# Shaping a minibinder against an ADP-ribosyltransferase

Our target is an ADP-ribosyltransferase from Streptomyces.

Target sequence: TPAVATAVAAPAAVHPAAACPVVEDRLYAAAVRDVDLQRITPEPTWRTDCRKLYRADRRAPSVIFEEGFRPWDTVNGQYDLYSYTQVNQPSPFVSTTYDHDLYKYWWTVGWNYYIDAPGGIDVNGTIGDDHRWAEQVEVAFPGGVDRSFVAGGCPVDPRLRIEIMSQCRDNPHYEPWRTRAD

Starting binder: RFYGDTEDGAMYYMLDQALDILHEELGEEEFDRYFDIIIEKADEMGLEEFYKKYKKNIPAFVEFIKENIIAKQ

Every structure and binding outcome here is a computational estimate, and none has been measured.

## The binder's N-terminal loop

We begin with Asp5→Asn/Tyr12→Phe/Phe35→Glu. In the starting binder, our parent for now, Asp5 forms a salt bridge with target Arg55 and a hydrogen bond to the Ser95 backbone. Tyr12 rests against target Arg58 and Thr108, and Phe35 against target Trp107, Pro158 and Arg159.

The mutant scores below the parent. Asn5 makes hydrogen bonds but no salt bridge, Phe12 keeps the tyrosine's contacts, and Glu35 hardly reaches its neighbors. Lost charge pairing and lost aromatic packing are both plausible costs.

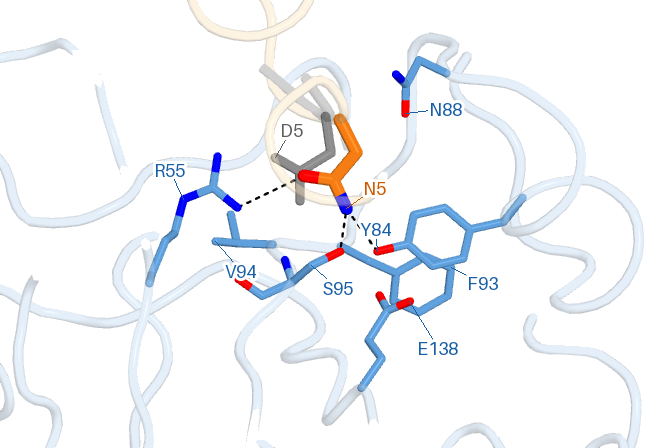
Asp5→Asn, with the old side chain gray, the new one orange, and target residues including Arg55, Tyr84 and Ser95 blue. The close-ups each come from a single predicted structure, whose polar contacts are dashed; some don't hold up in repeat predictions, and the text doesn't count them.

Now consider Tyr3→Trp/Asp5→Glu/Phe31→Asp. Tyr3 lies among target Ala56, Trp106, Thr108 and Val109, Asp5 pairs with target Arg55, and Phe31 touches target Trp107.

Predicted affinity is far lower. The binder cannot be placed reliably, so we have no contacts to interpret. Glutamate preserves the charge, but its extra length, the larger ring or the lost phenylalanine could each interfere.

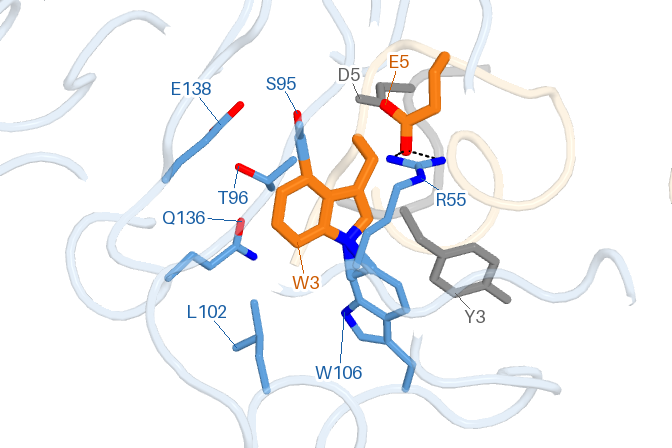
Tyr3→Trp/Asp5→Glu, shown with target Arg55, Ser95 and Trp106.

Take Asp5→His/Tyr12→Gln/Leu19→Met. The original residues meet the target at Arg55, at Arg58 and Thr108, and at Trp107, respectively.

This comes out far behind in the prediction. His5 bonds to the backbone of target Tyr84 and Val87, leaving the salt bridge broken, and binder Tyr3 loses target Thr108 and Val109. Gln12 and Met19 keep their partners, which suggests trouble in the loop.

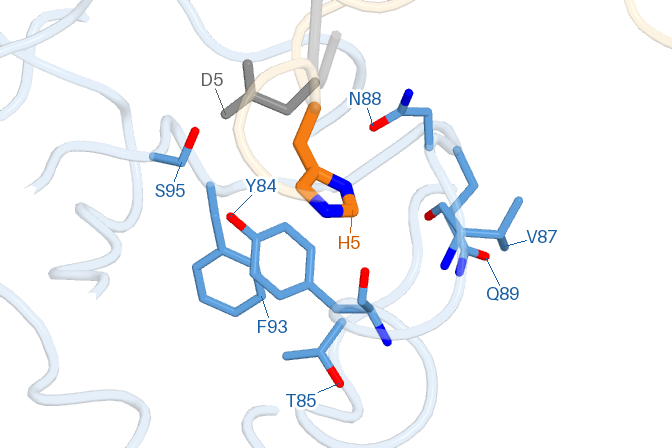
Asp5→His beside target Tyr84, Val87 and Ser95.

In Phe2→Trp/Asp5→Thr/Leu19→Tyr, we change a phenylalanine that only grazes target Arg55, Ser95, Trp106 and Gln136, along with the bridging aspartate and the leucine on target Trp107.

The combination is computed to be strongly unfavorable. No trustworthy complex emerges to explain why, although threonine cannot supply aspartate's charge.

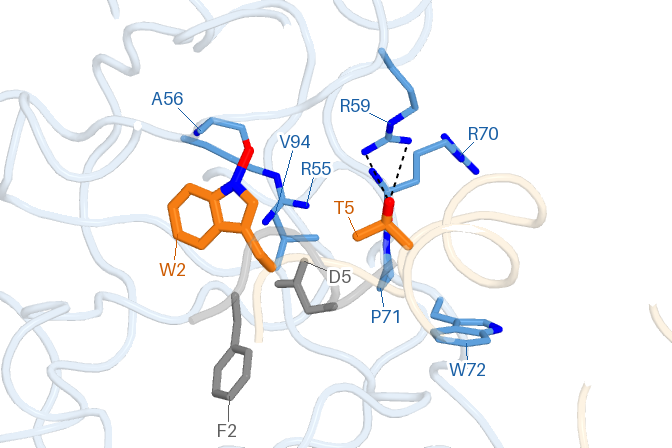
Phe2→Trp/Asp5→Thr with target Arg55, Trp72 and Val94.

What about Arg1→Gln/Gly4→His/Asp43→Asn? Arg1 pairs with target Glu138 and lies against Tyr84, Thr85 and Trp133. Gly4 skims target Trp72 and Asn88, while Asp43 pairs with target Arg58.

Predicted affinity is lower. Gln1 keeps target Trp133 and bonds through its backbone to Ser95 and Glu138, and His4 meets target Asn88. Both salt bridges disappear, however, perhaps outweighing those additions.

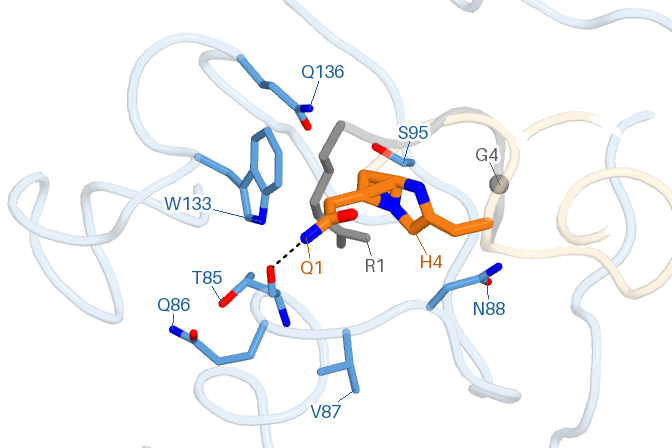
Arg1→Gln/Gly4→His near target Asn88, Ser95 and Trp133.

Arg1→Asn/Phe2→Ile/Tyr3→Phe changes the whole tip: the arginine paired with target Glu138, the loosely engaged phenylalanine, and the tyrosine that hydrogen-bonds to target Thr108.

This mutant scores above the parent and takes its place. Ile2 nestles among target Ser95, Thr96, Thr97, Leu102 and Trp106, with backbone hydrogen bonds to Arg55 and Gln136. Phe3 retains much of the tyrosine's packing, and Asn1 touches target Trp133. The compact, branched isoleucine may seat the loop better, but we cannot separate the three mutations.

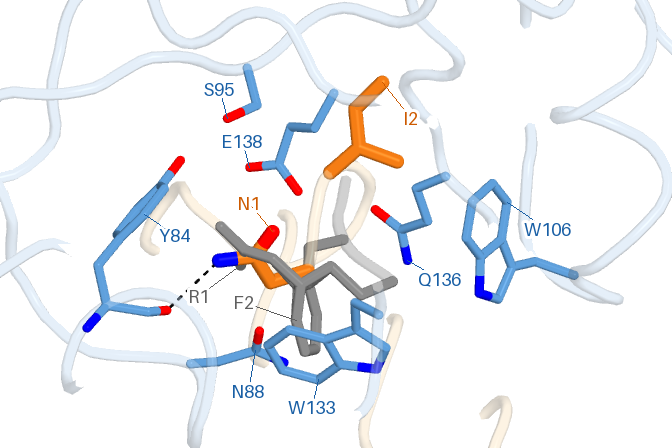
Arg1→Asn/Phe2→Ile among target Ser95, Trp106, Trp133 and Gln136.

On this new parent comes Ile2→Leu/Asp5→Leu/Leu19→Tyr. Ile2 occupies the pocket just described, Asp5 engages target Tyr84 as well as Arg55 and Ser95, and Leu19 touches target Trp107.

The set is predicted to be strongly deleterious. Leu2 retains much of the pocket and Tyr19 meets target Trp107 and Thr108, but Leu5 merely leans on target Tyr84. Binder Asp43 also loses its salt bridge. The missing polar interactions are a likely cost.

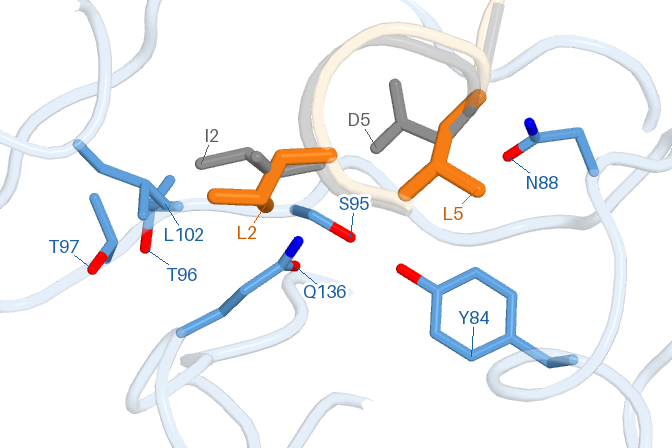
Ile2→Leu/Asp5→Leu with target Tyr84, Ser95 and Leu102.

Next is Asn1→Arg/Tyr13→Asp/Asp43→Glu, at positions contacting target Trp133, Trp106 and Arg58, respectively.

It comes out behind in the prediction. Glu43 preserves the salt bridge, and Asp13 hydrogen-bonds to target Asn88 and Trp106. Arg1 sits near target Arg132, so repulsion between positive charges may contribute. Binder Ile2 and Asp5 also lose their hydrogen bonds to target Arg55 and Tyr84, respectively.

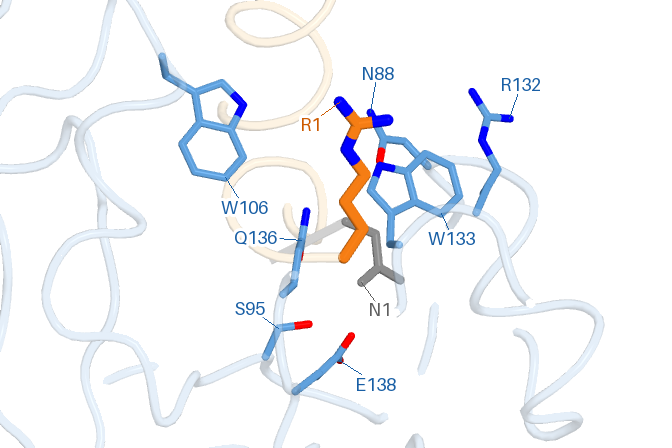
Asn1→Arg near target Arg132, Trp133 and Glu138.

## The binder's helices and the adjoining loop

Consider Asp5→Ile/Asp16→Ile/Glu28→Arg. Asp5 pairs with target Arg55. Asp16, in the first helix, touches target Trp106 and bonds to the Trp107 backbone. Glu28, in the second, pairs with target Arg159.

The mutant scores far below the parent, with no dependable binding geometry. We can only suspect the chemistry: the isoleucines cannot make side-chain hydrogen bonds, and Arg28 could repel the target's arginine.

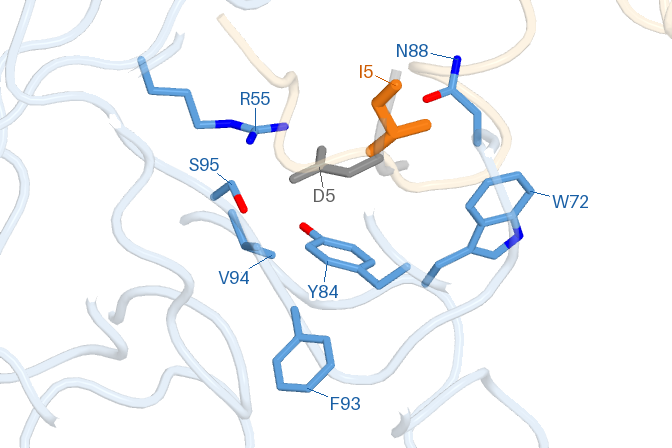
Asp5→Ile laid onto the parent's pose, with target Arg55, Tyr84 and Ser95.

Now take Asp16→Ser/Leu19→Met/Ile39→Met. Asp16 and Leu19 lie along target Trp106 and Trp107, while Ile39 scarcely reaches target Arg58 and Thr108.

Predicted affinity is higher, and this becomes the parent. Ser16 keeps the bond to the target's Trp107 backbone while fitting against Trp106 and Thr108. Met19 stays on target Trp107, and Met39 reaches target Thr108, though binder Glu28 loses its salt bridge. A small, neutral hydrogen-bonding group and flexible nonpolar chains may together suit this tryptophan-rich loop.

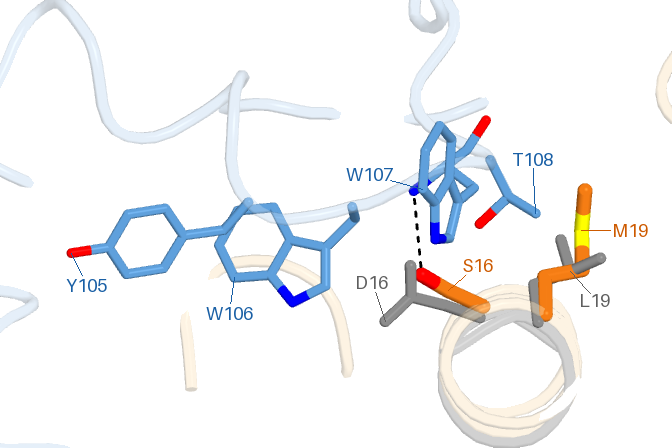
Asp16→Ser/Leu19→Met alongside target Trp106, Trp107 and Thr108.

With those carried forward, we try Asp5→Pro/Tyr13→Phe/Leu15→Met. Asp5 holds its polar network, Tyr13 touches target Trp106, and Leu15 touches target Thr108.

This is computed to be very unfavorable. Phe13 and Met15 keep those contacts, but Pro5 retains only packing against target Tyr84. A new salt bridge from binder Asp8 to target Arg59 apparently cannot make up for the lost network.

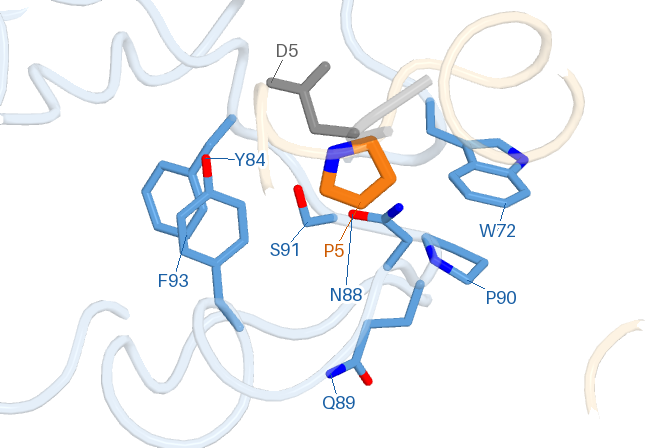
Asp5→Pro with target Trp72, Tyr84 and Asn88.

Glu7→Met/Ala10→Gly/Tyr12→Met stays within the first helix. Glu7 and Ala10 rest on target Trp72, and Tyr12 on target Arg58 and Thr108.

Predicted affinity is much lower. Both methionines keep the old partners, but Gly10 has no lasting contact, and binder Asp5 loses its hydrogen bond to target Tyr84. Glycine may loosen the helix, though the contacts do not fully explain so large a drop.

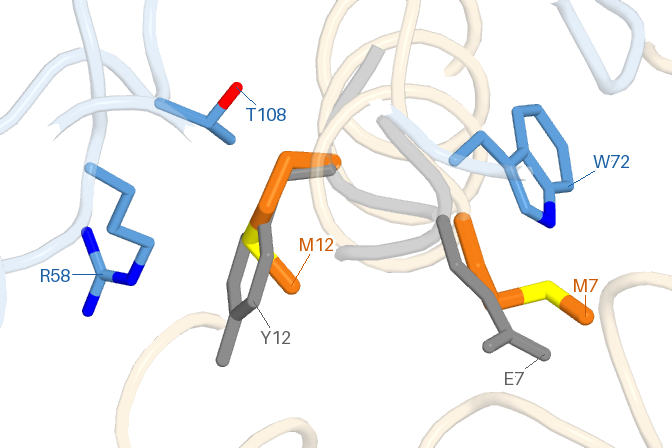
Glu7→Met/Tyr12→Met with target Arg58, Trp72 and Thr108.

How about Tyr12→Asp/Tyr13→Met/His23→Tyr? Tyr12 lies against target Arg58 and Thr108, Tyr13 against target Trp106, and His23 against target Trp107.

The combination is predicted to be deleterious. Asp12 gains a salt bridge to target Arg58, and Tyr23 keeps its partner. But Met13 shifts to target Trp133, and binder Asn1 loses the hydrogen bonds it makes in this parent. The new charge pair may be worth less than the aromatic packing and bonds given up.

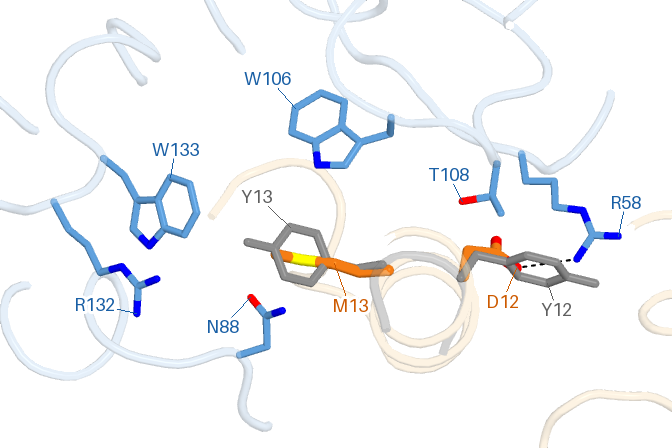
Tyr12→Asp/Tyr13→Met with target Arg58, Trp106, Thr108 and Trp133.

## Around target Arg55, Tyr84 and Trp133

We turn to Asp5→Tyr/Glu7→Asp/Asp36→Ala. Asp5 and Asp36 form salt bridges with target Arg55 and Arg159, and Glu7 lies on target Trp72.

The mutant comes out well behind in the prediction. Tyr5 only brushes target Trp72 and Asn88, while Asp7 and Ala36 make no consistent contact. Binder Glu28 picks up target Arg159 again, but that probably cannot offset disengagement at all three positions.

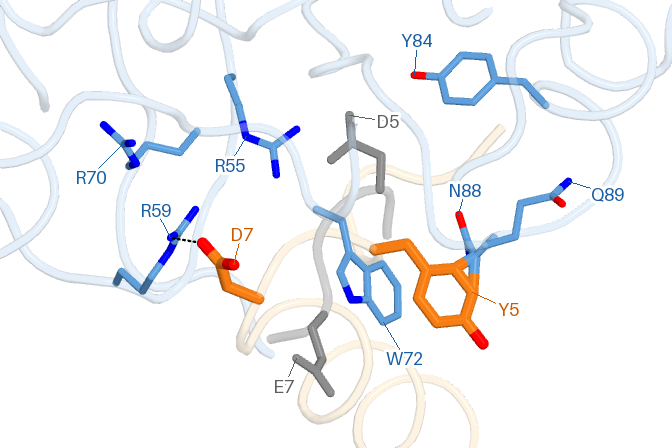
Asp5→Tyr/Glu7→Asp with target Arg55, Trp72 and Asn88.

In Asp5→Ile/Leu15→Tyr/Asp20→Val, the outgoing residues supply the salt bridge to target Arg55, packing against Thr108 and a hydrogen bond to Trp107.

It scores far below the parent, and its placement is too uncertain to read contacts. Replacing hydrogen-bonding acids with branched hydrocarbons is a plausible cause, as is crowding by the tyrosine.

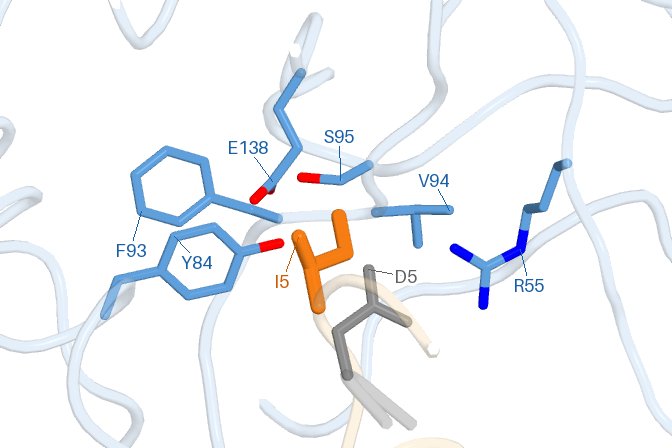
Asp5→Ile superimposed on the parent's pose, beside target Arg55, Tyr84 and Ser95.

Then we have Asp5→Asn/Ser16→Ala/Phe31→His. Asp5 pairs with target Arg55, Ser16 bonds to the backbone of target Trp107, and Phe31 leans on that same tryptophan.

Predicted affinity is far lower, and no convincing complex forms in the model. Our earlier Asn5 mutant fell less, so the missing hydroxyl, the more polar ring or the different parent may add to the cost.

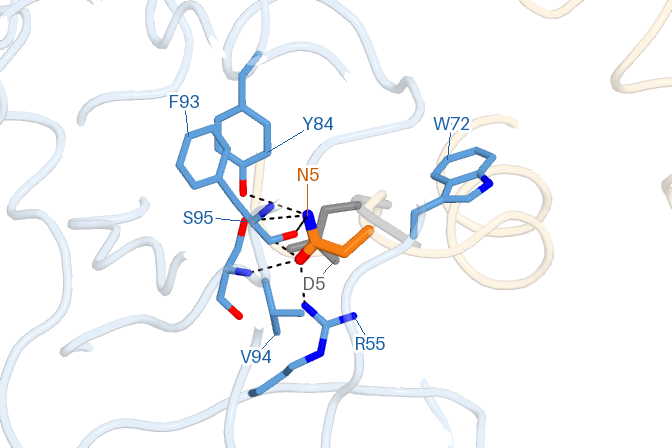
Asp5→Asn near target Arg55, Trp72, Tyr84 and Ser95.

Consider Asn1→Pro/Asp8→Glu/Tyr13→Asp. Asn1 touches target Trp133 and hydrogen-bonds to Asn88, Gln136 and Glu138. Asp8 sits against target Arg59, near the like-charged Asp57, and Tyr13 touches target Trp106.

The set is predicted to be neutral, so the parent stays. Pro1 rests against target Tyr84 and Trp133, Glu8 largely withdraws, and Asp13 bonds to target Asn88 and Trp106. New packing and reduced repulsion may balance the lost bonds. The earlier Asp13 mutant lost the same hydrogen bonds from binder Ile2 and Asp5, so its decline may owe more to its other mutations.

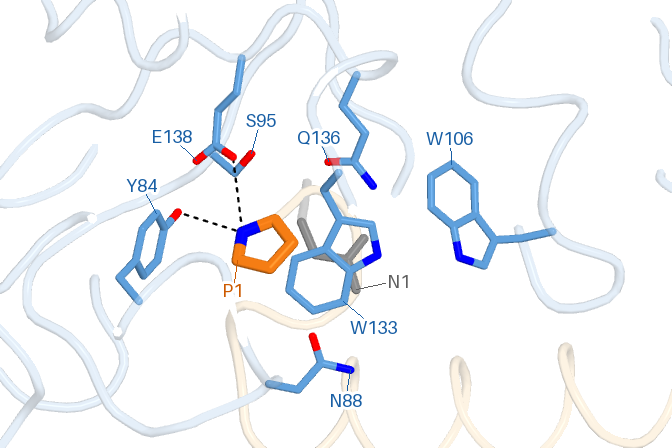
Asn1→Pro with target Tyr84, Trp133, Gln136 and Glu138.

## The interface as a whole

The best design combines Arg1→Asn/Phe2→Ile/Tyr3→Phe with Asp16→Ser/Leu19→Met/Ile39→Met. Its predicted affinity is far higher than the starting binder's, and its interface is modelled with confidence.

Final binder: NIFGDTEDGAMYYMLSQAMDILHEELGEEEFDRYFDIIMEKADEMGLEEFYKKYKKNIPAFVEFIKENIIAKQ

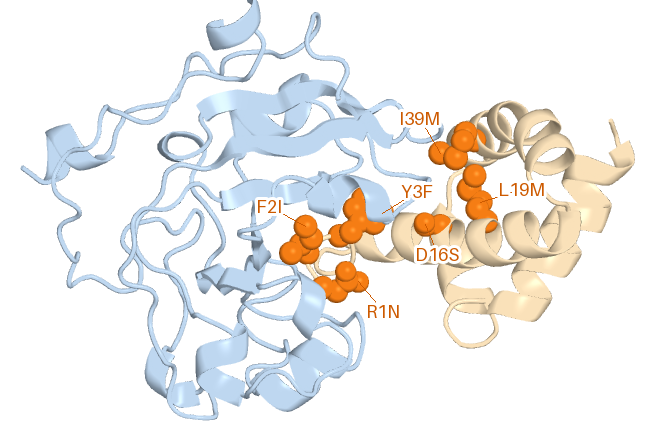
The final complex, with the target pale blue, the binder pale orange, and side chains that differ from the start as orange spheres.

So what does this target want? Most consistently, the predictions favor aspartate at binder position 5, a short acid that engages target Arg55, Tyr84 and Ser95 together. Every mutant replacing it falls behind, even with glutamate or asparagine, although each carries other mutations too. Nearby, they favor a branched nonpolar residue at position 2 and an aromatic ring at 3. Position 1 looks more forgiving, accommodating asparagine or proline.

Along the target's Trp106 to Thr108 loop, the favored combination is a small hydrogen-bonding residue at binder position 16 and methionines at 19 and 39, with Tyr12, Phe31 and Phe35 retained. Binder Glu7 and Ala10 cover target Trp72, while acids at 36 and 43 meet target Arg159 and Arg58.

The predictions argue against trading those aromatics for acids, putting glycine at position 10, or placing positive charge beside target Arg132. Above all, they favor adding packing while keeping the polar network around binder Asp5 intact.